The target is an AraC-type arabinose-binding/dimerisation domain-containing protein from Balneolales, and the sequence used here may be just one domain of it. Its site spans several strands, rich in hydrophobic side chains, and the adjoining loops, which mix charged, polar and nonpolar residues.

Target sequence: MAVRCEITYPSGDQFPERGILSETVHKNDHTALVVMHLAPGEELNEHTSKFPVWIQTMDGQGVLKTPTEEHEMRPGTWIFLNPSEEHAVYPSGDRILRFALVIMK

The binder is a nanobody (VHH) with this starting sequence: QVQLQESGGGLVQPGGSLRLSCAASGSVSSINMMGWYRQAPGKQRELVAAIIEDLGPYYADSVKGRFTISRDNAKNTVYLQMNSLKPEDTAVYYCTASLSGEAKLYWGQGTQVTVSS

Predicted complex (target, then binder):
Amino acid sequence: MAVRCEITYPSGDQFPERGILSETVHKNDHTALVVMHLAPGEELNEHTSKFPVWIQTMDGQGVLKTPTEEHEMRPGTWIFLNPSEEHAVYPSGDRILRFALVIMK
Amino acid sequence: QVQLQESGGGLVQPGGSLRLSCAASGSVSSINMMGWYRQAPGKQRELVAAIIEDLGPYYADSVKGRFTISRDNAKNTVYLQMNSLKPEDTAVYYCTASLSGEAKLYWGQGTQVTVSS
């Protein structure tokens, strides 16, 4: 198969009321497409990624922080992170924060 | 479907160490995240540590530098090494996992950790 077409749908019964969920949509030797689900109040404190990554906010709101920058995450926001760049993600408000990670290997 | 079985909980003095284990069975080749939550009496469940595929490990601020998460892929087992334990770490610890292509979090039954003098 030379072309991949993936569709991600909301799944109310599969969304955690609390916690963090990682949904791998597609993965191969060159890239991974992941959707993260952060319940309100769940934070991804300072961490790094092994690979460069694009982050696209799909739903909800939040903030991505680095040691030197702070960026609002709203549906449609795209943020690029270099490998080893320390960052944290904080959901805002009462809604789940959903964002896509495009990981480039 | 994935089933998760925790072990390694117990009673320990402040400053002591414990190592939690969680063995996964079922559709284990699809697991893209494993982690640990904890819940103390009367408190909300909180994420403690996670290994997310293709990303570095994650730790809550309250445990950074004291706890280490690791995964043995050959055994489909995740570990939480807990050092320098404090009474505030007393909780039921739950193993969790998510699978590729699912928006669902799987939970183990939990293991009690009690830190008391």

All structures and binding outcomes described here are computed, and none has been measured. Each mutant is compared with the parent sequence, meaning the best design so far. At the outset, the model cannot place the nanobody on the target with confidence.

The CDR3 swap A103N leaves predicted binding about the same. The new Asn103 rests against target Phe15, but this contact brings no evident advantage, and the swap is not kept.

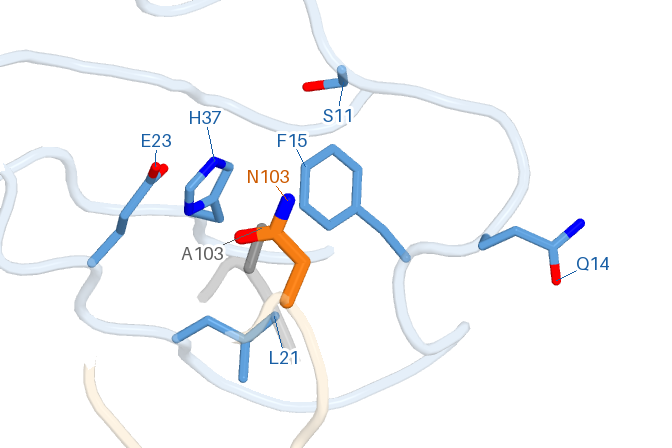
A103N is shown with the old side chain in gray, the new one in orange and target residues, including Gln14, Phe15 and Leu21, in blue. Here and below, any dashes link polar atoms that lie close in one sampled model; the text goes by what most predictions agree on, which may be fewer bonds.

Y58N, in CDR2, is computed to be highly favorable. Whereas the tyrosine version has no reliable placement, Asn58 packs against target Ile20, Leu44 and Asn45 and hydrogen-bonds to the backbone of Glu43 and Asn45. A short amide can both donate and accept hydrogen bonds, which probably lets it anchor this loop where a bulky ring cannot. This mutant becomes the parent sequence.

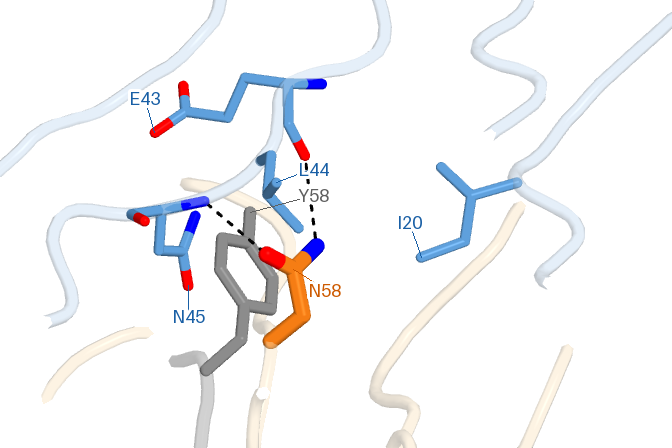
Y58N is shown with target Ile20, Glu43, Leu44 and Asn45.

The CDR3 mutant L99A is less likely to bind, by the model. Neither leucine nor alanine holds a steady contact with the target, although framework Leu47 loses its packing against target Glu42. The local contacts do not explain the decline.

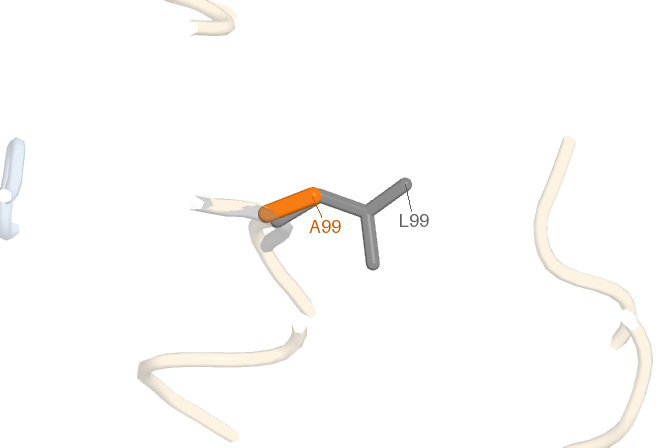
L99A is shown with no target residue close enough to draw.

Together, the CDR2 swaps I52L and Y59R are computed to be strongly unfavorable. Ile52 lies against target Ile20, whereas Leu52 meets Ser22 and Met36. Arg59 keeps the backbone hydrogen bond to target Asn45, but binder Met33 and Leu47 lose target Ile20 and Glu42, respectively. This mutant alone cannot apportion the cost.

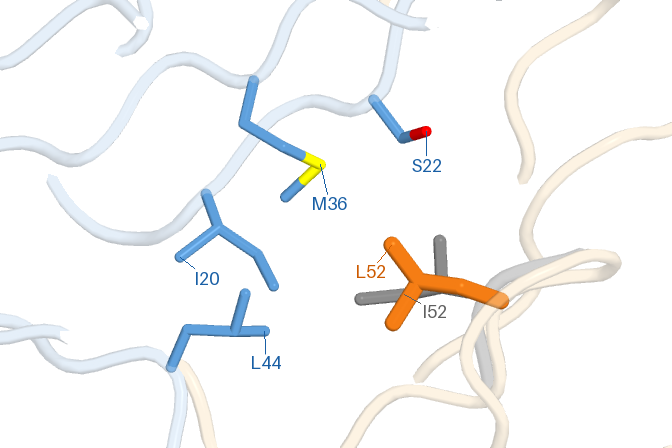
I52L is shown with target Ile20, Ser22, Met36 and Leu44.

I52V by itself lowers the modelled likelihood of binding. Valine, one carbon smaller, only grazes target Ile20, Ser22 and Met36. It appears too short to pack against this largely hydrophobic patch as isoleucine does.

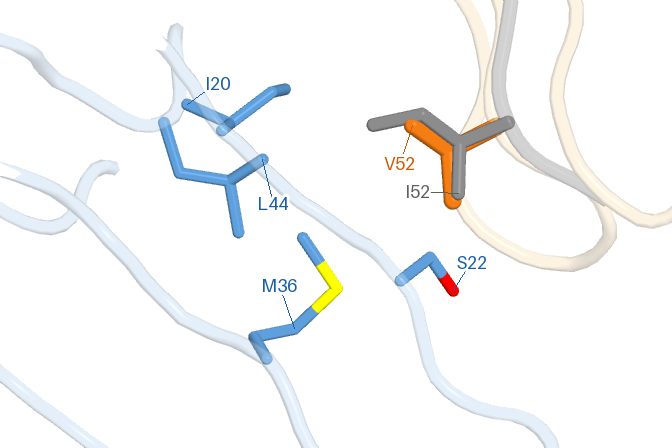
I52V is shown beside target Ile20, Ser22, Met36 and Leu44.

The mutant carrying I52F and Y59W is much less likely to bind, by the model. Phe52 extends beyond target Ile20 to Ser22, Met36 and Leu44, and binder Asp54 gains contacts with target Thr24 and Val34. However, Trp59 merely brushes target Asn45, without the hydrogen bond, while binder Met33 loses target Ile20 and Leu21 and binder Leu47 loses Gly19. The larger rings may gain contact at the price of unseating their neighbors.

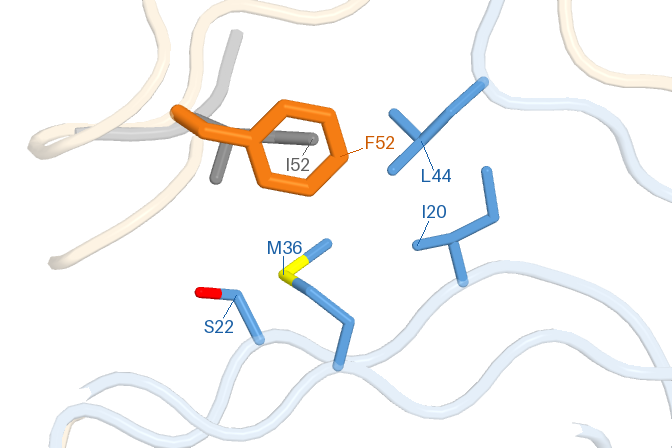
I52F is shown with target Ile20, Ser22, Met36 and Leu44.

On its own, Y59R is computed to be unfavorable. The backbone bond to target Asn45 survives, but binder Leu55 and Asn58 lose their packing on target Leu44 and Asn45, respectively, and the salt bridge from binder Lys64 to target Glu43 breaks. Tyrosine may therefore support the loop contacts indirectly. The milder loss here also suggests that I52L adds its own penalty in the earlier pair.

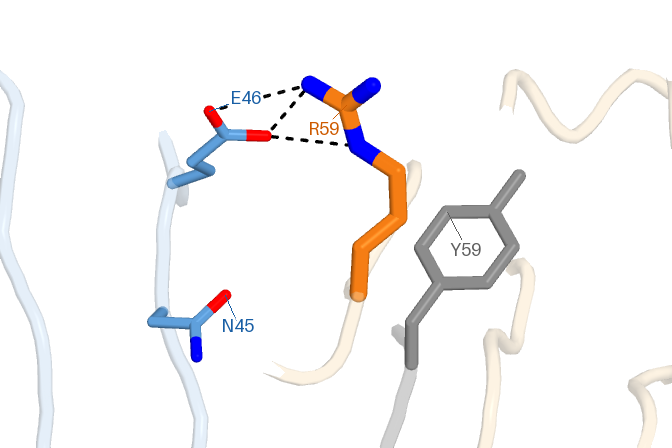
Y59R is shown with target Asn45 and Glu46.

Combining A50D in CDR2 with L105I in CDR3 makes binding far less likely, by the model. In the parent sequence, Ala50 lightly touches target Ile20 and Leu105 packs against target Pro16 and Leu21, but the mutant cannot be placed confidently. A charge beside Ile20 could be costly, as could altered branching at position 105, and the two effects are not separated.

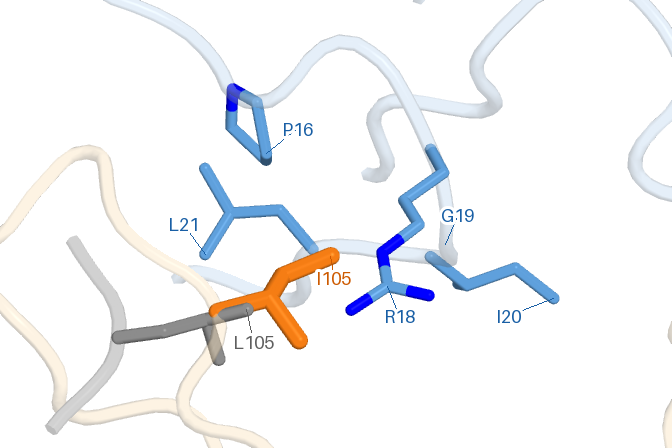
L105I is shown with target Pro16, Arg18, Gly19, Ile20 and Leu21.

In CDR1, M33S is computed to be very unfavorable. Methionine lies against target Ile20 and Leu21, while serine makes no lasting contact. Binder Leu47 also loses target Gly19 and Glu42, and binder Ile52 loses Ile20. Position 33 seems to need enough length to reach the target strand.

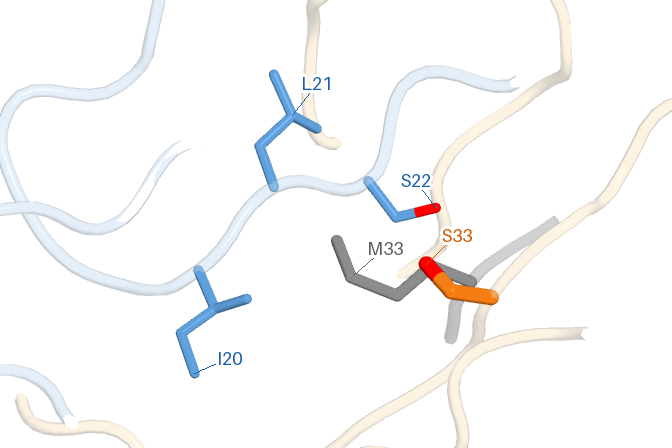
M33S is shown with target Ile20, Leu21 and Ser22.

Y59M with the CDR3 swap S100T is computed to be roughly neutral. Met59 preserves the backbone bond to target Asn45, and Thr100 packs against target Thr24, which serine only skims. Binder Ala103 gains target Glu23, while binder Ile52 loses Ile20. Gains and losses may cancel, and the parent sequence still carries only Y58N.

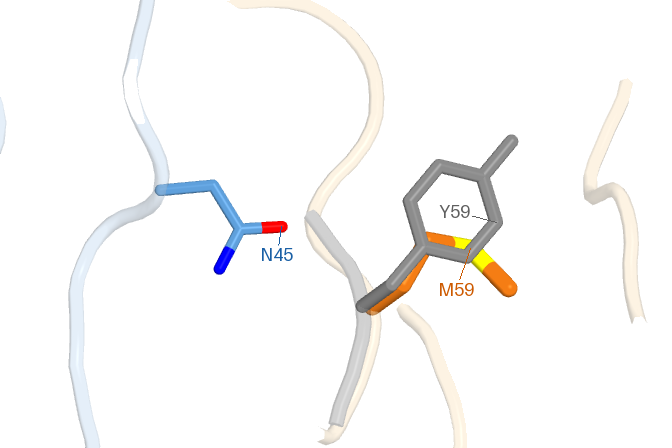
Y59M is shown with target Asn45.

Pairing I52V with K104Q in CDR3 gives a mutant far less likely to bind, by the model. Position 52 trades target Ile20 for Met36, position 104 exchanges a faint touch on target Leu21 for packing on Gln14, and binder Leu47 loses target Glu42. Because I52V alone costs less, K104Q probably adds to the damage in this combination.

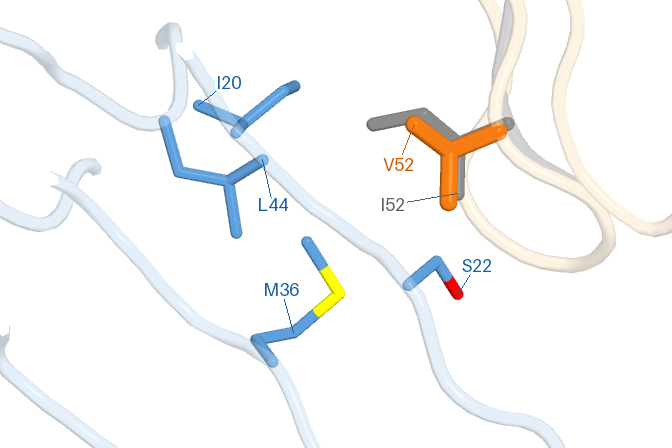
I52V is shown among target Ile20, Ser22, Met36 and Leu44.

N58R plus Y59W is computed to be strongly unfavorable. Arg58 retains only the packing on target Leu44, giving up asparagine's hydrogen bonds, while Trp59 keeps its backbone bond and adds target His47. Binder Asp54 gains target Ala32 and Lys105, and binder Leu55 gains Ile103, but binder Met33 and Leu47 shed contacts. Loss of the Asn58 anchor is a plausible cause, although tryptophan may contribute.

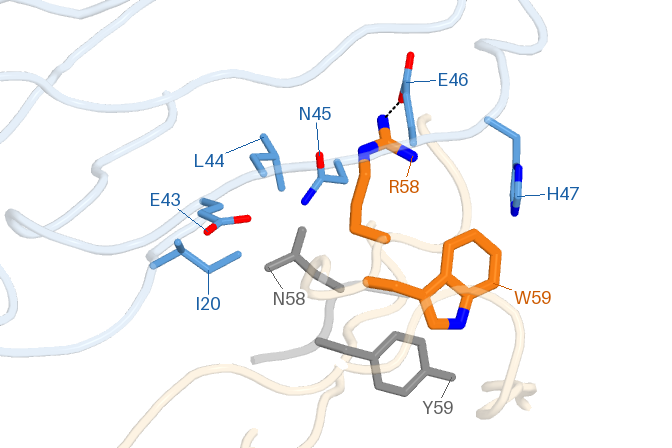
N58R and Y59W are shown with target Ile20 and Glu43 through His47.

With M33E and D54E, the nanobody is more likely to bind, by the model. Glu33 replaces methionine's packing on target Ile20 and Leu21 with hydrogen bonds to the backbone and side chain of Ser22. Glu54 keeps aspartate's salt bridge to target Lys27, adds one to Lys105, and packs against Ala32 and Ile103. Binder Asn32 gains a hydrogen bond to target Ser22, while binder Leu47 loses Glu42. Glutamate's combination of reach and polarity may suit both positions, but neither swap is tested alone. Both enter the parent sequence.

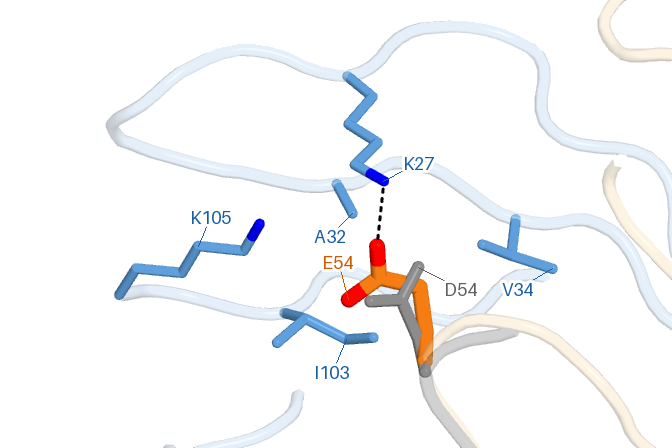
D54E is shown with target Lys27, Ala32, Val34, Ile103 and Lys105.

The A50S and E54S mutant is computed to be highly unfavorable, and no dependable binding arrangement remains. Serine at position 54 cannot reproduce the salt bridges to target Lys27 and Lys105, and at position 50 it puts a hydroxyl where alanine grazes target Ile20. Either change could be responsible.

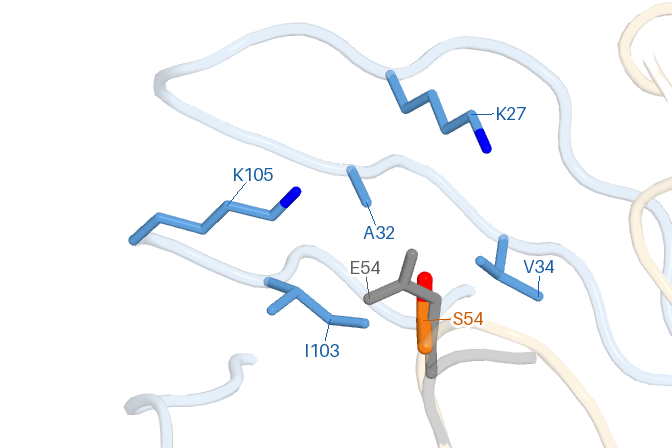
E54S is shown with target Lys27, Ala32, Val34, Ile103 and Lys105.

Y59W alone makes binding much less likely, by the model. The backbone bond to target Asn45 persists, but binder Lys64 loses its salt bridge to target Glu43, as it does with Y59R alone. Since methionine is tolerated alongside S100T, the inference is that tryptophan and arginine fit poorly here, even though tyrosine's ring may be dispensable.

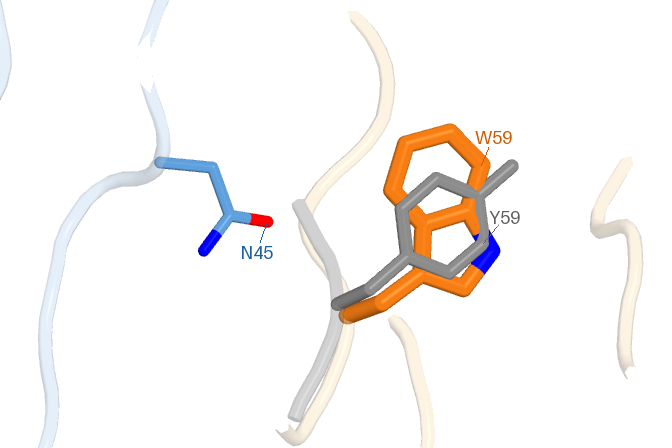
Y59W is shown with target Asn45.

The CDR2 swap L55Q is computed to be very unfavorable. Leucine packs among target Met36, Leu44 and Leu101, of which glutamine keeps only Leu101 while hydrogen-bonding to His47. Framework Gln44 also loses its hydrogen bond to target Arg18. The new polar bond apparently cannot repay the lost hydrophobic packing.

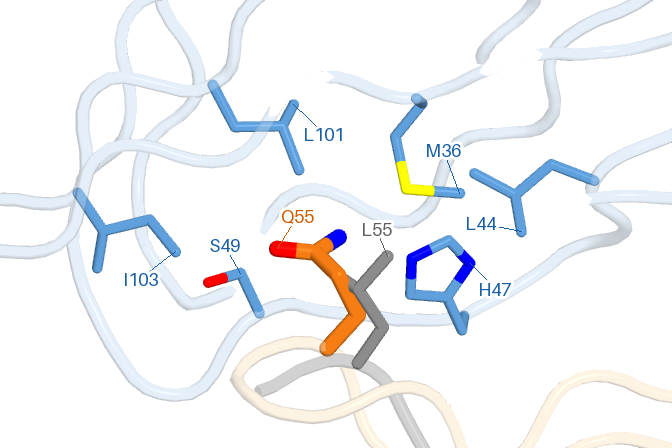
L55Q is shown with target residues including Met36, Leu44, His47 and Leu101.

N32S together with L55I is computed to be favorable. Ile55 retains leucine's contacts with target Met36, Leu44 and Leu101 and adds His47. In CDR1, Ser32 only brushes target Ser22 and Thr24, to which asparagine hydrogen-bonds, but binder Ser98 gains a bond to the Ser22 backbone. Binder Glu54 loses its bridge to target Lys27. Better hydrophobic fit or rearranged hydrogen bonding could explain the gain, and both swaps are kept.

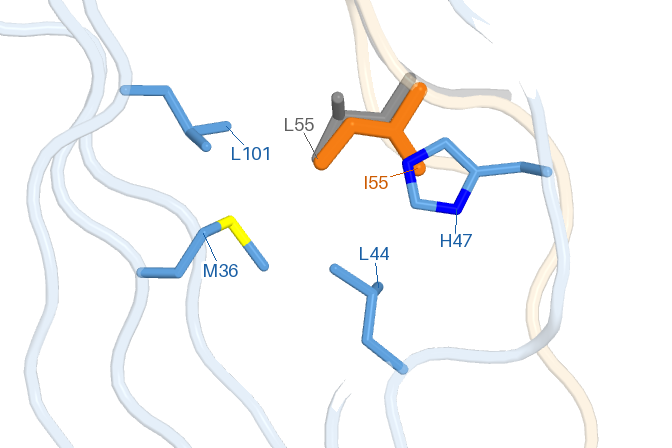
L55I is shown with target Met36, Leu44, His47 and Leu101.

The best design overall carries N32S, M33E, D54E, L55I and Y58N. It has a confidently predicted interface and is far more likely to bind than the starting nanobody, by the model.

Its sequence is: QVQLQESGGGLVQPGGSLRLSCAASGSVSSISEMGWYRQAPGKQRELVAAIIEEIGPNYADSVKGRFTISRDNAKNTVYLQMNSLKPEDTAVYYCTASLSGEAKLYWGQGTQVTVSS

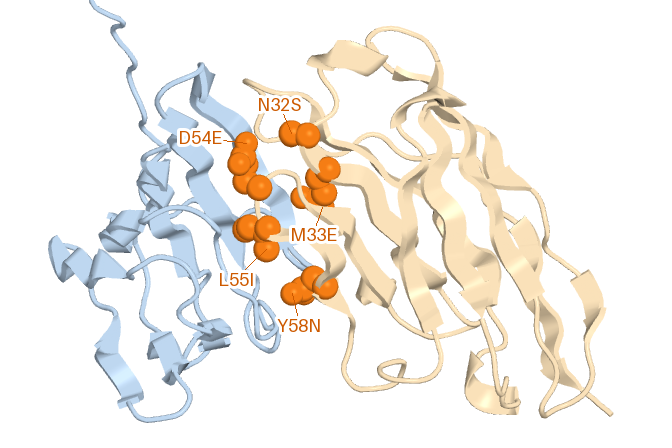
The whole final complex is shown with the target in pale blue, the binder in pale orange and side chains that differ from the start as orange spheres.

Against this target, the predictions favor an interface centered on CDR2. Position 58 calls for a compact amide that bonds to the backbone of target Glu43 and Asn45. Branched hydrophobic residues suit the patch around target Ile20, Met36, Leu44 and Leu101, with isoleucine at binder positions 52 and 55 and a small Ala50 alongside. At the edge, binder Glu53 and Glu54 pair with target Lys27 and Lys105, respectively.

Beyond CDR2, the predictions favor a long side chain at position 33, where glutamate joins binder Ser98 in bonding to target Ser22. Binder Gly101 and Leu105 hold the same strand at Thr24 and Leu21. The framework contributes too, with Tyr37 and Leu47 on target Gly19 and Ile20, Gln44 on target Arg18, and Lys64 on target Glu43.

The model disfavors shortening binder positions 33, 52 or 99, placing polar glutamine at 55, and putting arginine or tryptophan at 59. Polar residues at 50, leucine or phenylalanine at 52, serine at 54, arginine at 58, glutamine at 104 and isoleucine at 105 also warrant caution, although each is seen only in combination with another swap.